The target is an anti-sigma factor antagonist from Nostocales, possibly a single domain of that protein.

Target sequence: MQAVVDYPKITVISPQGCLNATNALEFETNLTKALAKDGISILLVDLESVESIDSVGLMALVSALKLAQKLGKRFSLCSVSPSLKIIFELTQLDRVFEICERKPVFEAACLSMEEATTMAYA

Starting antibody Fv, numbered sequentially along each chain: VH: QVQLQQSGAEVKKPGESLKISCKGSGYKFRDYNTGWVRQMPGKGLEWMGIILPLFDLIRYSPSFQGQVTISADKSISTAYMQWSSLKASDTAMYYCARGGETYVGGRATPGSNYIAIWGQGTMVTVSS VL: DIQMTQSPSTLSASVGDRVTITCRASQSIKYEFAWYQQKPGKAPKLLIYQASNLESGVPSRFSGSESGTEFTLTISSLQPDDFATYYCQQAGSRDITFGQGTKLEIK

Computed backbone of the complex, before any changes:
């Protein structure tokens, strides 16, 4: 009988500037590629450097959340500005997205959570 | 008039599948979240989850994740709850629910998570 | 996460009495707080939203208040139609929690 211990792996994506039609496809592609990688269980999007987001940018986040749900992976946003928070509230997306206050606090919380999974050796 | 009309009572046996419905009328169904609440006989209210039809996004309460499937069909303004294999412990009253409104620039907008509108309930009885 | 303690679980009172029902949250992070009335065989009905705002069509004898993590529903002069079960509800951005309920019975 063998046991395996795995730690959650976090990938962080930190977009900058305005998330709109000029860059939303590239942004969505980066999110979906990160989620598809073997060995990651958590994708964190740090919105600290995002100045604005329009409907096309929002749909990139929605698509990523749907993929994360399909793959059973955790998808979180952090550092949401007051103006972006209003957009999430008006669309009711704050009812569904996990939104954390700060990246370092989120990362520390994820590392302190230990899984009951036992490590196996071959 | 804003209404949530639920499908009729169901009597089922353990292991059977079931899909119940909740039709919203008198408002733009796609713009509001629709939630589900369970009430077991003689017990209180339990939040089960929500769907945002505009985005086809679903969030389950942790207690109900993997227990049921929530879905919607925007073309007929209807939300659904579905069991693939019913258990006796699924016997309960099931309510659908719509959130309240807030005002932005004098215009009523979805955005409150208190329950302003309740469906009449669907009694589901699961027994051998 | 957030725990809601509703008290009392059963309350006996007479027509004309002033009654209070209390819910206490384990922490005060979110402010979507509501009170519901449910009669046997019926769906719940919204009474109070945002802790103290009366829903349209609800009699003025109902009122809600908050102090810290404590939320109170008050009926100033109990009427026969008020005998029912009452639930509080707190909601954060993604989480909704109901109190256990208070059955208000005729004395």
């Amino acid at each position: 009988m063998q046991a395996v211990v795995d730690y959650p792996k976090i990938t962080v994506i930190s977009p900058q500037g305005c998330l709109n039609a000029t860059n939303a496809l590239e942004f969505e592609t980066n999110l979906t590629k990160a989620l598809a990688k073997d060995g990651i269980s958590i994708l964190l999007v740090d919105l600290e450097s995002v100045e604005s987001i329009d409907s096309v940018g929002l749909m990139a986040l929605v698509s990523a959340l749907k993929l994360a749900q399909k793959l059973g992976k955790r998808f979180s946003l952090c550092s949401v500005s007051p103006s972006l928070k209003i957009i999430f509230e008006l669309t009711q997306l704050d009812r569904v997205f996990e939104i954390c206050e700060r990246k370092p606090v989120f990362e520390a919380a994820c590392l302190s959570m230990e899984e009951a999974t036992t490590m196996a050796y071959a | 008039q804003v209404q949530l009309q639920q499908s009729g009572a169901e009597v089922k046996k353990p292991g059977e599948s079931l899909k119940i419905s909740c039709k919203g009328s008198g408002y733009k169904f796609r713009d509001y979240n629709t939630g589900w609440v369970r009430q077991m006989p003689g017990k209180g209210l339990e939040w089960m989850g929500i769907i945002l039809p505009l985005f086809d996004l679903i969030r389950y309460s942790p207690s109900f994740q993997g227990q049921v499937t929530i879905s919607a069909d925007k073309s007929i303004s209807t939300a659904y709850m579905q069991w693939s294999s019913l258990k006796a412990s699924d016997t309960a009253m099931y309510y659908c629910a719509r959130g309240g409104e807030t005002y932005v620039g004098g215009r009523a907008t979805p955005g409150s998570n208190y329950i302003a509108i309740w469906g009449q309930g669907t009694m589901v009885t699961v027994s051998s | 996460d957030i725990q809601m303690t509703q008290s009392p679980s059963t309350l006996s009172a007479s027509v004309g009495d002033r009654v209070t029902i209390t819910c206490r949250a384990s922490q005060s992070i979110k402010y979507e707080f509501a009170w519901y009335q449910q009669k046997p065989g019926k769906a719940p009905k919204l009474l109070i939203y945002q802790a103290s705002n009366l829903e349209s069509g609800v009699p003025s004898r109902f009122s809600g208040s908050e102090s810290g993590t404590e939320f109170t529903l008050t009926i100033s002069s109990l009427q026969p139609d008020d005998f029912a079960t009452y639930y509080c509800q707190q909601a954060g951005s993604r989480d909704i929690t109901f109190g256990q309920g208070t059955k208000l019975e005729i004395k």

All structures and binding effects described here are computed, and none has been measured.

## Mutant 1

For heavy N33S/I58L/N113D with light S93Y, the predicted verdict is strongly detrimental relative to the parent, the best design so far and here the starting one. In the parent, heavy Asn33 hydrogen-bonds to target Gln92, and heavy Asn113 rests against target Arg95. The backbones of heavy Ile58 and light Ser93 bond to target Gln69 and Arg95, respectively. The mutant cannot be placed reliably on the target, so the responsible edit is unknown.

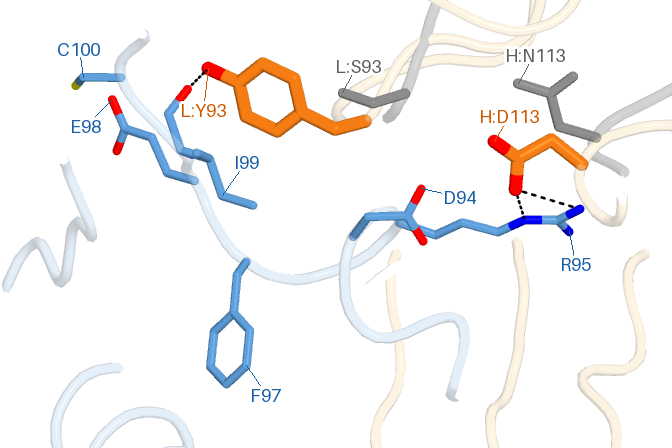
Light S93Y and heavy N113D near target Asp94, Arg95, Phe97 and Glu98, with old side chains gray, new ones orange and target residues blue. Each close-up shows one of several predicted models, with close polar atoms joined by dashes; the description keeps to bonds found in a majority of the models.

## Mutant 2

Heavy D31K/F55R with light S93Y/R94K seems to hurt predicted binding badly. In the parent, heavy Phe55 of CDR-H2 lies on a largely nonpolar helical patch formed by target Met59, Val62, Thr91 and Leu93, while light Arg94 runs along target Arg95 to Glu98. No dependable binding mode emerges for the mutant. Arginine at heavy 55 would bring a charge onto that patch, a plausible cost that cannot be separated from the other edits.

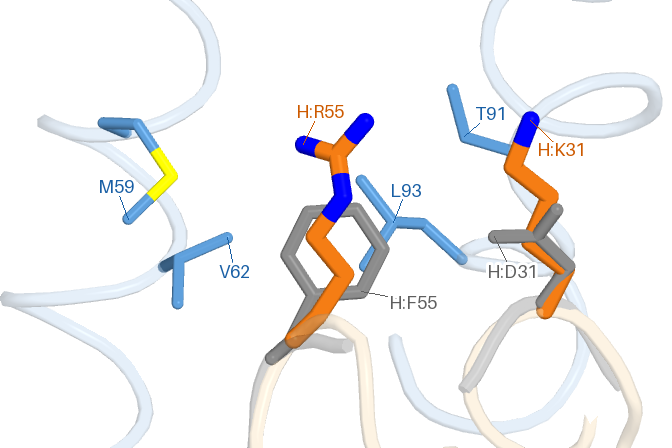
Heavy F55R/D31K laid onto the parent's pose, with target Met59, Val62, Thr91 and Leu93.

## Mutant 3

After heavy L52V/I58T/N113G with light R94T, the binder is predicted to hold the target far more loosely than the parent does. Heavy Leu52 normally meets target Gln92, Leu93 and Val96, and valine has less reach. Heavy Gly113 and light Thr94 also shorten the side chains facing target Arg95. The combined loss of surface may explain why the model finds no convincing complex.

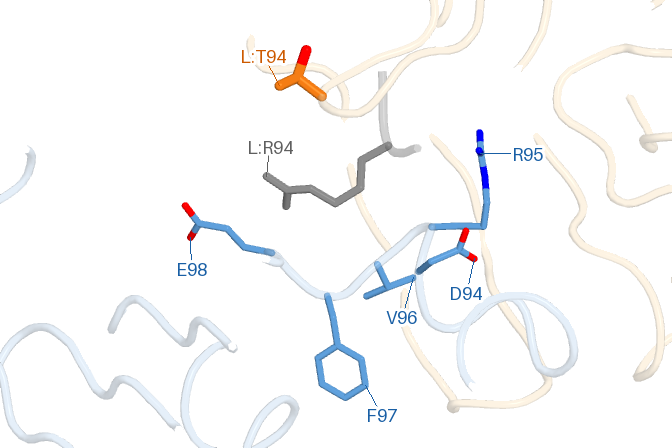
Light R94T laid onto the parent's pose beside target Asp94 to Glu98.

## Mutant 4

Heavy D56Q/T109W with light G92E/S93D is computed to be strongly detrimental, and its placement is uncertain. Heavy Asp56 only grazes target Lys66 in the parent, and neither heavy Thr109 nor light Gly92 makes a steady contact. These contacts explain little, although the new light-chain acids might be repelled by target Asp94 and Glu98.

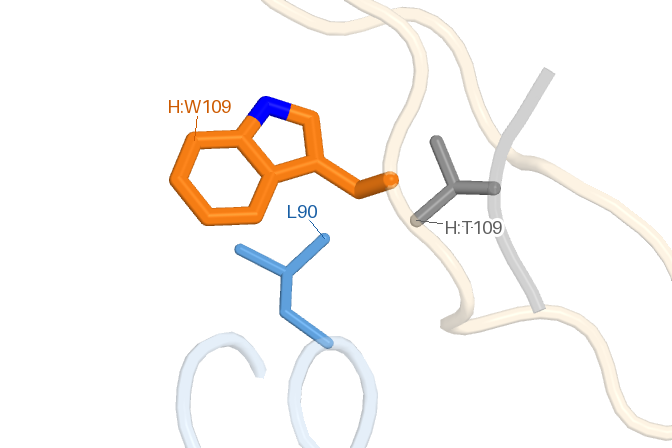
Heavy T109W near target Leu90.

## Mutant 5

Heavy I58L/R59W/G111H with light R94F appears to weaken modelled binding greatly. The binder shifts, and heavy His111 reaches target Glu89, Gln92, Asp94 and Arg95, where glycine merely brushed Gln92. However, heavy Leu58 loses the bond to target Gln69, heavy Trp59 gives up arginine's contact with target Val96, and light Phe94 retains only Val96. Heavy Leu52 also leaves target Gln92, Leu93 and Val96. The new polar contacts apparently cannot repay the loss of CDR-H2 packing.

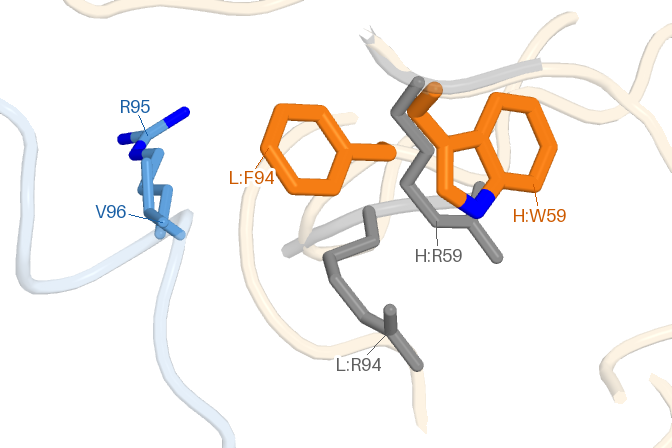
Light R94F and heavy R59W near target Arg95 and Val96, with the parent laid onto the new pose.

## Mutant 6

With heavy D31N/F55S/G111S and light G92N, the expected grip is far looser than the parent's, and no trustworthy pose is found. Heavy Asp31 bonds to target Gln92 through its backbone, which asparagine could also do, and the two glycines have little or no target contact. The likeliest cause is heavy Ser55, which is too small to cover the patch around target Met59 and Val62.

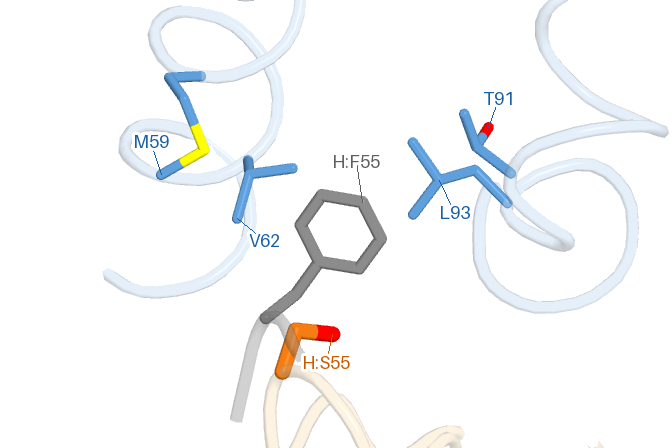
Heavy F55S against target Met59, Val62, Thr91 and Leu93.

## Mutant 7

The computed verdict on heavy F55Q/D56N/V104I/P110I is strongly detrimental, with the complex again unresolved. Glutamine restores length at heavy 55 but offers a polar amide in place of the flat, nonpolar ring. In CDR-H3, replacing heavy Pro110, which sits against target Gln92, may also loosen the loop. Heavy Asp56 and Val104 have only marginal contacts to lose.

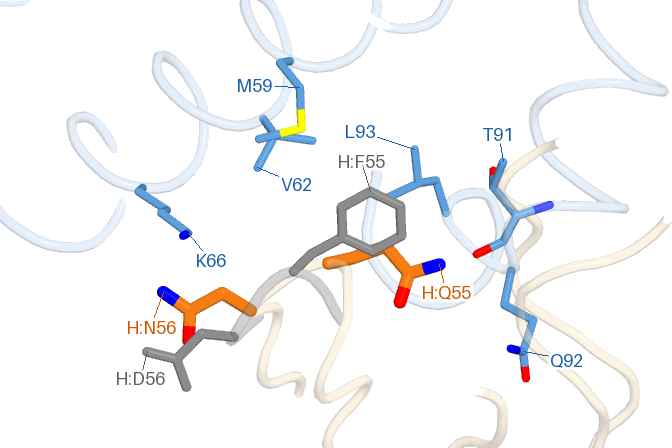
Heavy F55Q/D56N laid onto the parent's pose, with target Met59, Val62, Lys66 and Thr91 to Leu93.

## Mutant 8

Heavy N33S/I58T/T109P with light R94S seems to damage predicted binding severely, leaving no credible pose. Serine is much too short to reproduce the contact of light Arg94 along target Arg95 to Glu98, and proline at heavy 109 could reshape CDR-H3. Either is a possible cause, as are the edits facing target Gln92 and Gln69. The parent remains the starting design.

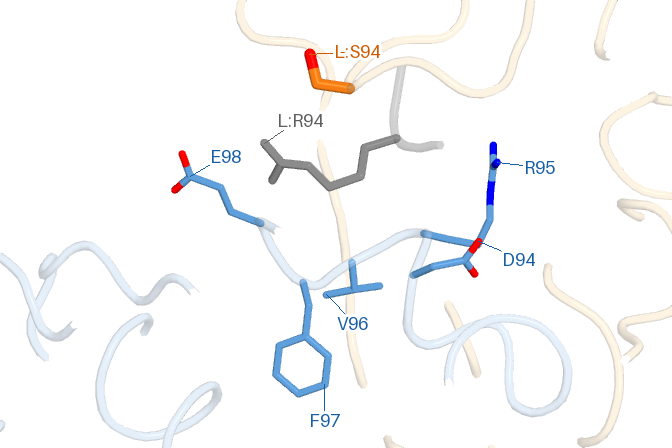
Light R94S laid onto the parent's pose beside target Asp94 to Glu98.

## Mutant 9

After heavy D31N/N33S/F55Y/P110R, the binder is predicted to hold the target more tightly than the parent does. Heavy Tyr55 covers the same patch as phenylalanine and keeps the backbone bond to target Lys66, suggesting that the aromatic ring is what this site needs. Heavy Asn31 loses its contact with target Gln92, while heavy Ser33 keeps a side-chain hydrogen bond to it but not the backbone one. Heavy Arg110 lies against target Leu90, whereas proline met Gln92.

CDR-H3 now engages target Gln92 through the backbones of heavy Gly100 and Glu101 and through contact with heavy Thr102. Satisfying this loop glutamine's polar groups may outweigh the losses, which include the bond from heavy Ile58 to target Gln69. No edit can be credited alone, and all four pass into the new parent.

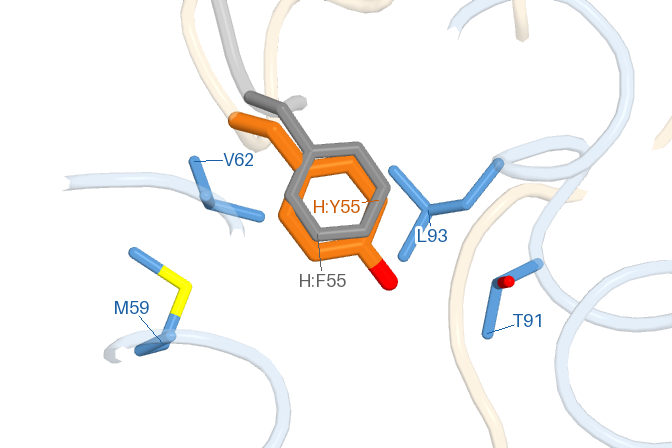
Heavy F55Y against target Met59, Val62, Thr91 and Leu93.

## Mutant 10

Heavy S33G/R59P/Y103F/N113D is judged strongly detrimental to predicted binding. Several contacts look attractive: heavy Asp113 turns a hydrogen bond with target Arg95 into a salt bridge, heavy Phe103 settles more fully on target Leu90 and Thr91, and heavy Pro59 touches Arg95 as well as Val96. Yet heavy Gly33 has no side chain to bond with target Gln92, heavy Leu52 loses target Gln92 and Val96, and light Arg94 loses its backbone bond to target Arg95. These central contacts may be worth more than the gains.

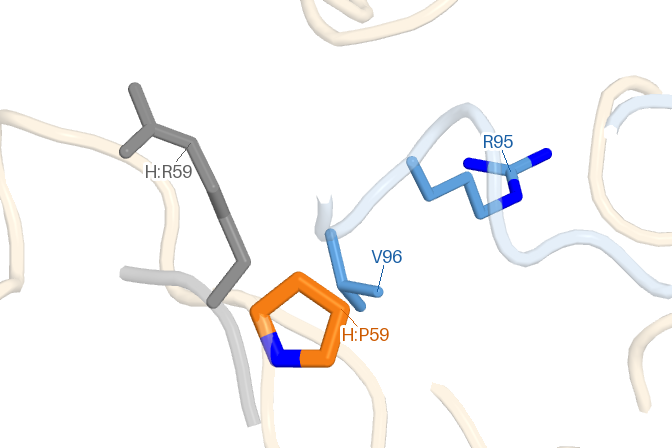
Heavy R59P beside target Arg95 and Val96.

## Mutant 11

Heavy I58T/Y103R/G111S with light I96L seems to help predicted binding. Heavy Thr58 recovers the backbone hydrogen bond to target Gln69. The other edited residues change little at the interface: heavy Arg103 still skims target Leu90 and Thr91, heavy Ser111 has no steady contact, and light Leu96 remains at the fringe of target Arg95.

Nearby, heavy Val104 gains contact with target Ser55, and heavy Ser112 gains a backbone bond to target Arg95. The edits may therefore act indirectly, by adjusting how the loops sit. All four are carried into the new parent. Heavy I58T also occurs in mutants 3 and 8, a reminder that a poor combination does not condemn each of its edits.

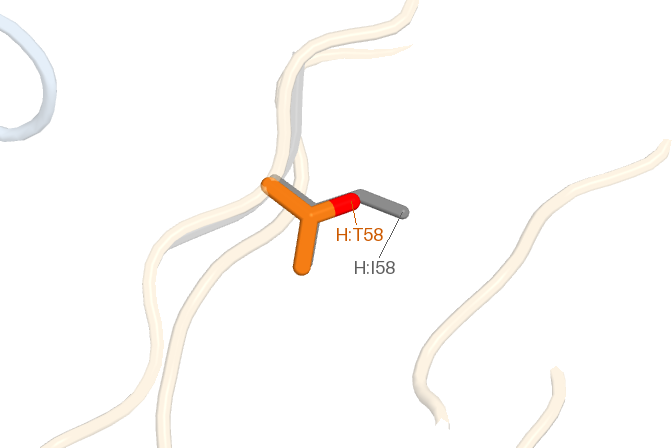
Heavy I58T, with no target residue close enough to be drawn.

## Mutant 12

After heavy I50V/L57I/R59P with light S93A, the modelled hold is far looser than the parent's. Heavy Leu57 fits among target Val62, Leu65, Lys66 and Val96, and isoleucine, which branches nearer the backbone, misses Leu65. Heavy Pro59 keeps target Val96, while heavy Val50 and light Ala93 remain peripheral. Heavy Asp56 gains a salt bridge to target Lys66, but heavy Leu52, Glu101 and Val104 lose their links to target Val96, Gln92 and Ser55, respectively. As in mutant 10, proline at heavy 59 accompanies poorer packing by heavy Leu52, perhaps because it distorts CDR-H2.

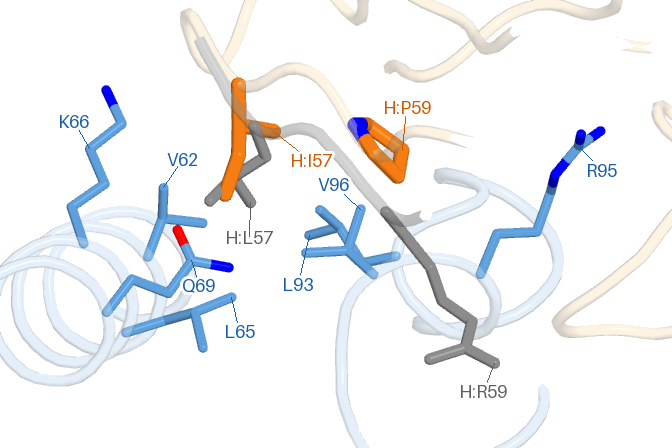
Heavy L57I/R59P near target Val62, Leu65, Lys66, Arg95 and Val96.

## Mutant 13

For heavy Y55L/D56Y/A108L with light I29V, the prediction is strongly detrimental, and the binder has no well-defined position. Only heavy Tyr55 makes substantial target contact among the residues replaced. Leucine is nonpolar but lacks the ring's broad face, so hydrophobicity alone may not satisfy the patch around target Met59. The bulk added at heavy 56 and 108 could also interfere.

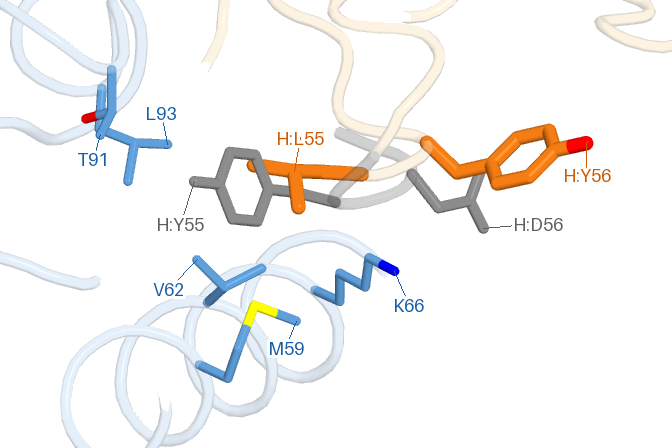
Heavy Y55L/D56Y near target Met59, Val62, Lys66, Thr91 and Leu93.

## Mutant 14

Heavy S33N/Y55R/S112T with light R94V appears to harm computed binding greatly, and no reliable complex results. Arginine again displaces the ring at heavy 55. In the parent, heavy Ser112 hydrogen-bonds to target Arg95, and light Arg94 contacts target Arg95 and Glu98 while bonding to the backbone of Val96. Valine has no side-chain donor for that bond, so both the nonpolar and polar parts of the interface probably suffer.

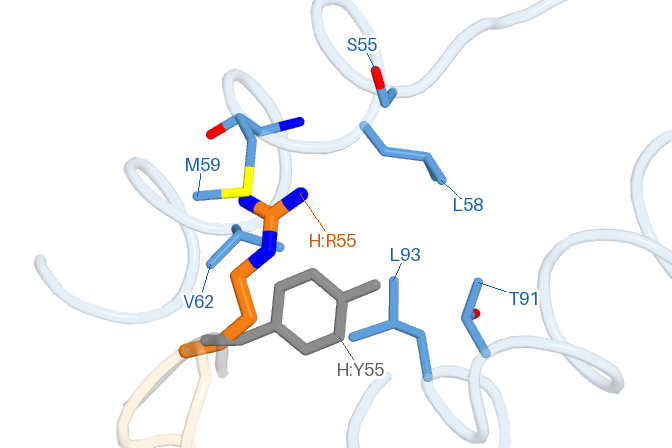
Heavy Y55R laid onto the parent's pose, with target Ser55, Leu58, Met59, Val62, Thr91 and Leu93.

## Mutant 15

After heavy Y55D/D56T/G100S/S112R, the binder is expected to hold far more weakly than the parent, and its pose is undetermined. Heavy Asp55 would put a short, charged group on the nonpolar patch. Heavy Ser100 may disturb the glycine backbone that bonds to target Gln92, and heavy Arg112 would replace a compact partner of target Arg95 with a bulky like charge. Any of these could account for the result.

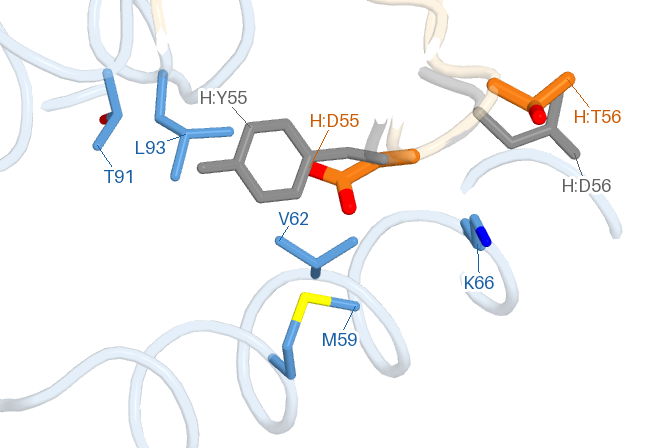
Heavy Y55D/D56T laid onto the parent's pose, with target Met59, Val62, Lys66, Thr91 and Leu93.

## Mutant 16

Heavy Y55F/L57V/T102P with light R94S is computed to be strongly detrimental. The pose shifts, but heavy Phe55 keeps tyrosine's contacts, which points to the other edits. The shorter heavy Val57 loses target Val62 and Lys66. Heavy Pro102 meets target Leu90 in place of Thr91 and Gln92, and the backbone bonds from heavy Gly100 and Glu101 to Gln92 disappear. Light Ser94 bonds to the backbone of target Asp94 and Phe97 but gives up arginine's contacts, and heavy Leu52 again leaves target Val96.

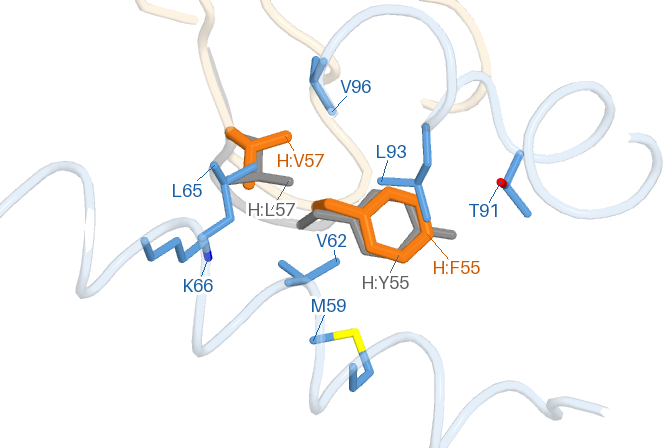
Heavy Y55F/L57V near target Met59, Val62, Leu65, Lys66, Thr91, Leu93 and Val96.

## The resulting design

The best design overall is mutant 11, which carries heavy D31N/N33S/F55Y/I58T/Y103R/P110R/G111S and light I96L. Its interface is modelled with confidence, and it is predicted to bind far better than the starting design.

Final sequence: VH: QVQLQQSGAEVKKPGESLKISCKGSGYKFRNYSTGWVRQMPGKGLEWMGIILPLYDLTRYSPSFQGQVTISADKSISTAYMQWSSLKASDTAMYYCARGGETRVGGRATRSSNYIAIWGQGTMVTVSS VL: DIQMTQSPSTLSASVGDRVTITCRASQSIKYEFAWYQQKPGKAPKLLIYQASNLESGVPSRFSGSESGTEFTLTISSLQPDDFATYYCQQAGSRDLTFGQGTKLEIK

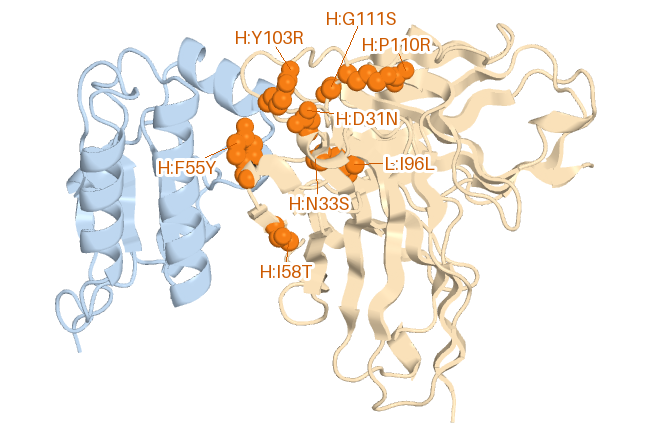
The whole final complex, with the target pale blue, the binder pale orange and side chains that differ from the start as orange spheres.

## What the target asks of a binder

On the target's helical face, the predictions favor an aromatic ring, tyrosine or phenylalanine, at heavy 55 to cover Met59, Val62, Thr91 and Leu93. They also favor leucines at heavy 52 and 57, which join heavy Arg59 around target Val96. The contact between heavy Leu52 and Val96 is lost in every poorer mutant that can be placed.

The polar part of the site appears to prefer hydrogen bonds from small side chains and backbone. Heavy Ser33, Gly100 and Glu101 serve target Gln92, heavy Ser112 and Asn113 serve target Arg95, and heavy Thr58 reaches target Gln69. Light 94 seems to need arginine, whose length and donor groups suit the stretch from target Arg95 to Glu98.

Because no edit is tested alone, the cautions are inferences. The predictions disfavor non-aromatic residues at heavy 55, valine or isoleucine at heavy 57, proline at heavy 59 or 102, and replacement of light Arg94. They also argue against gaining a salt bridge at the expense of the packing on target Val96 or the hydrogen bonds to target Gln92.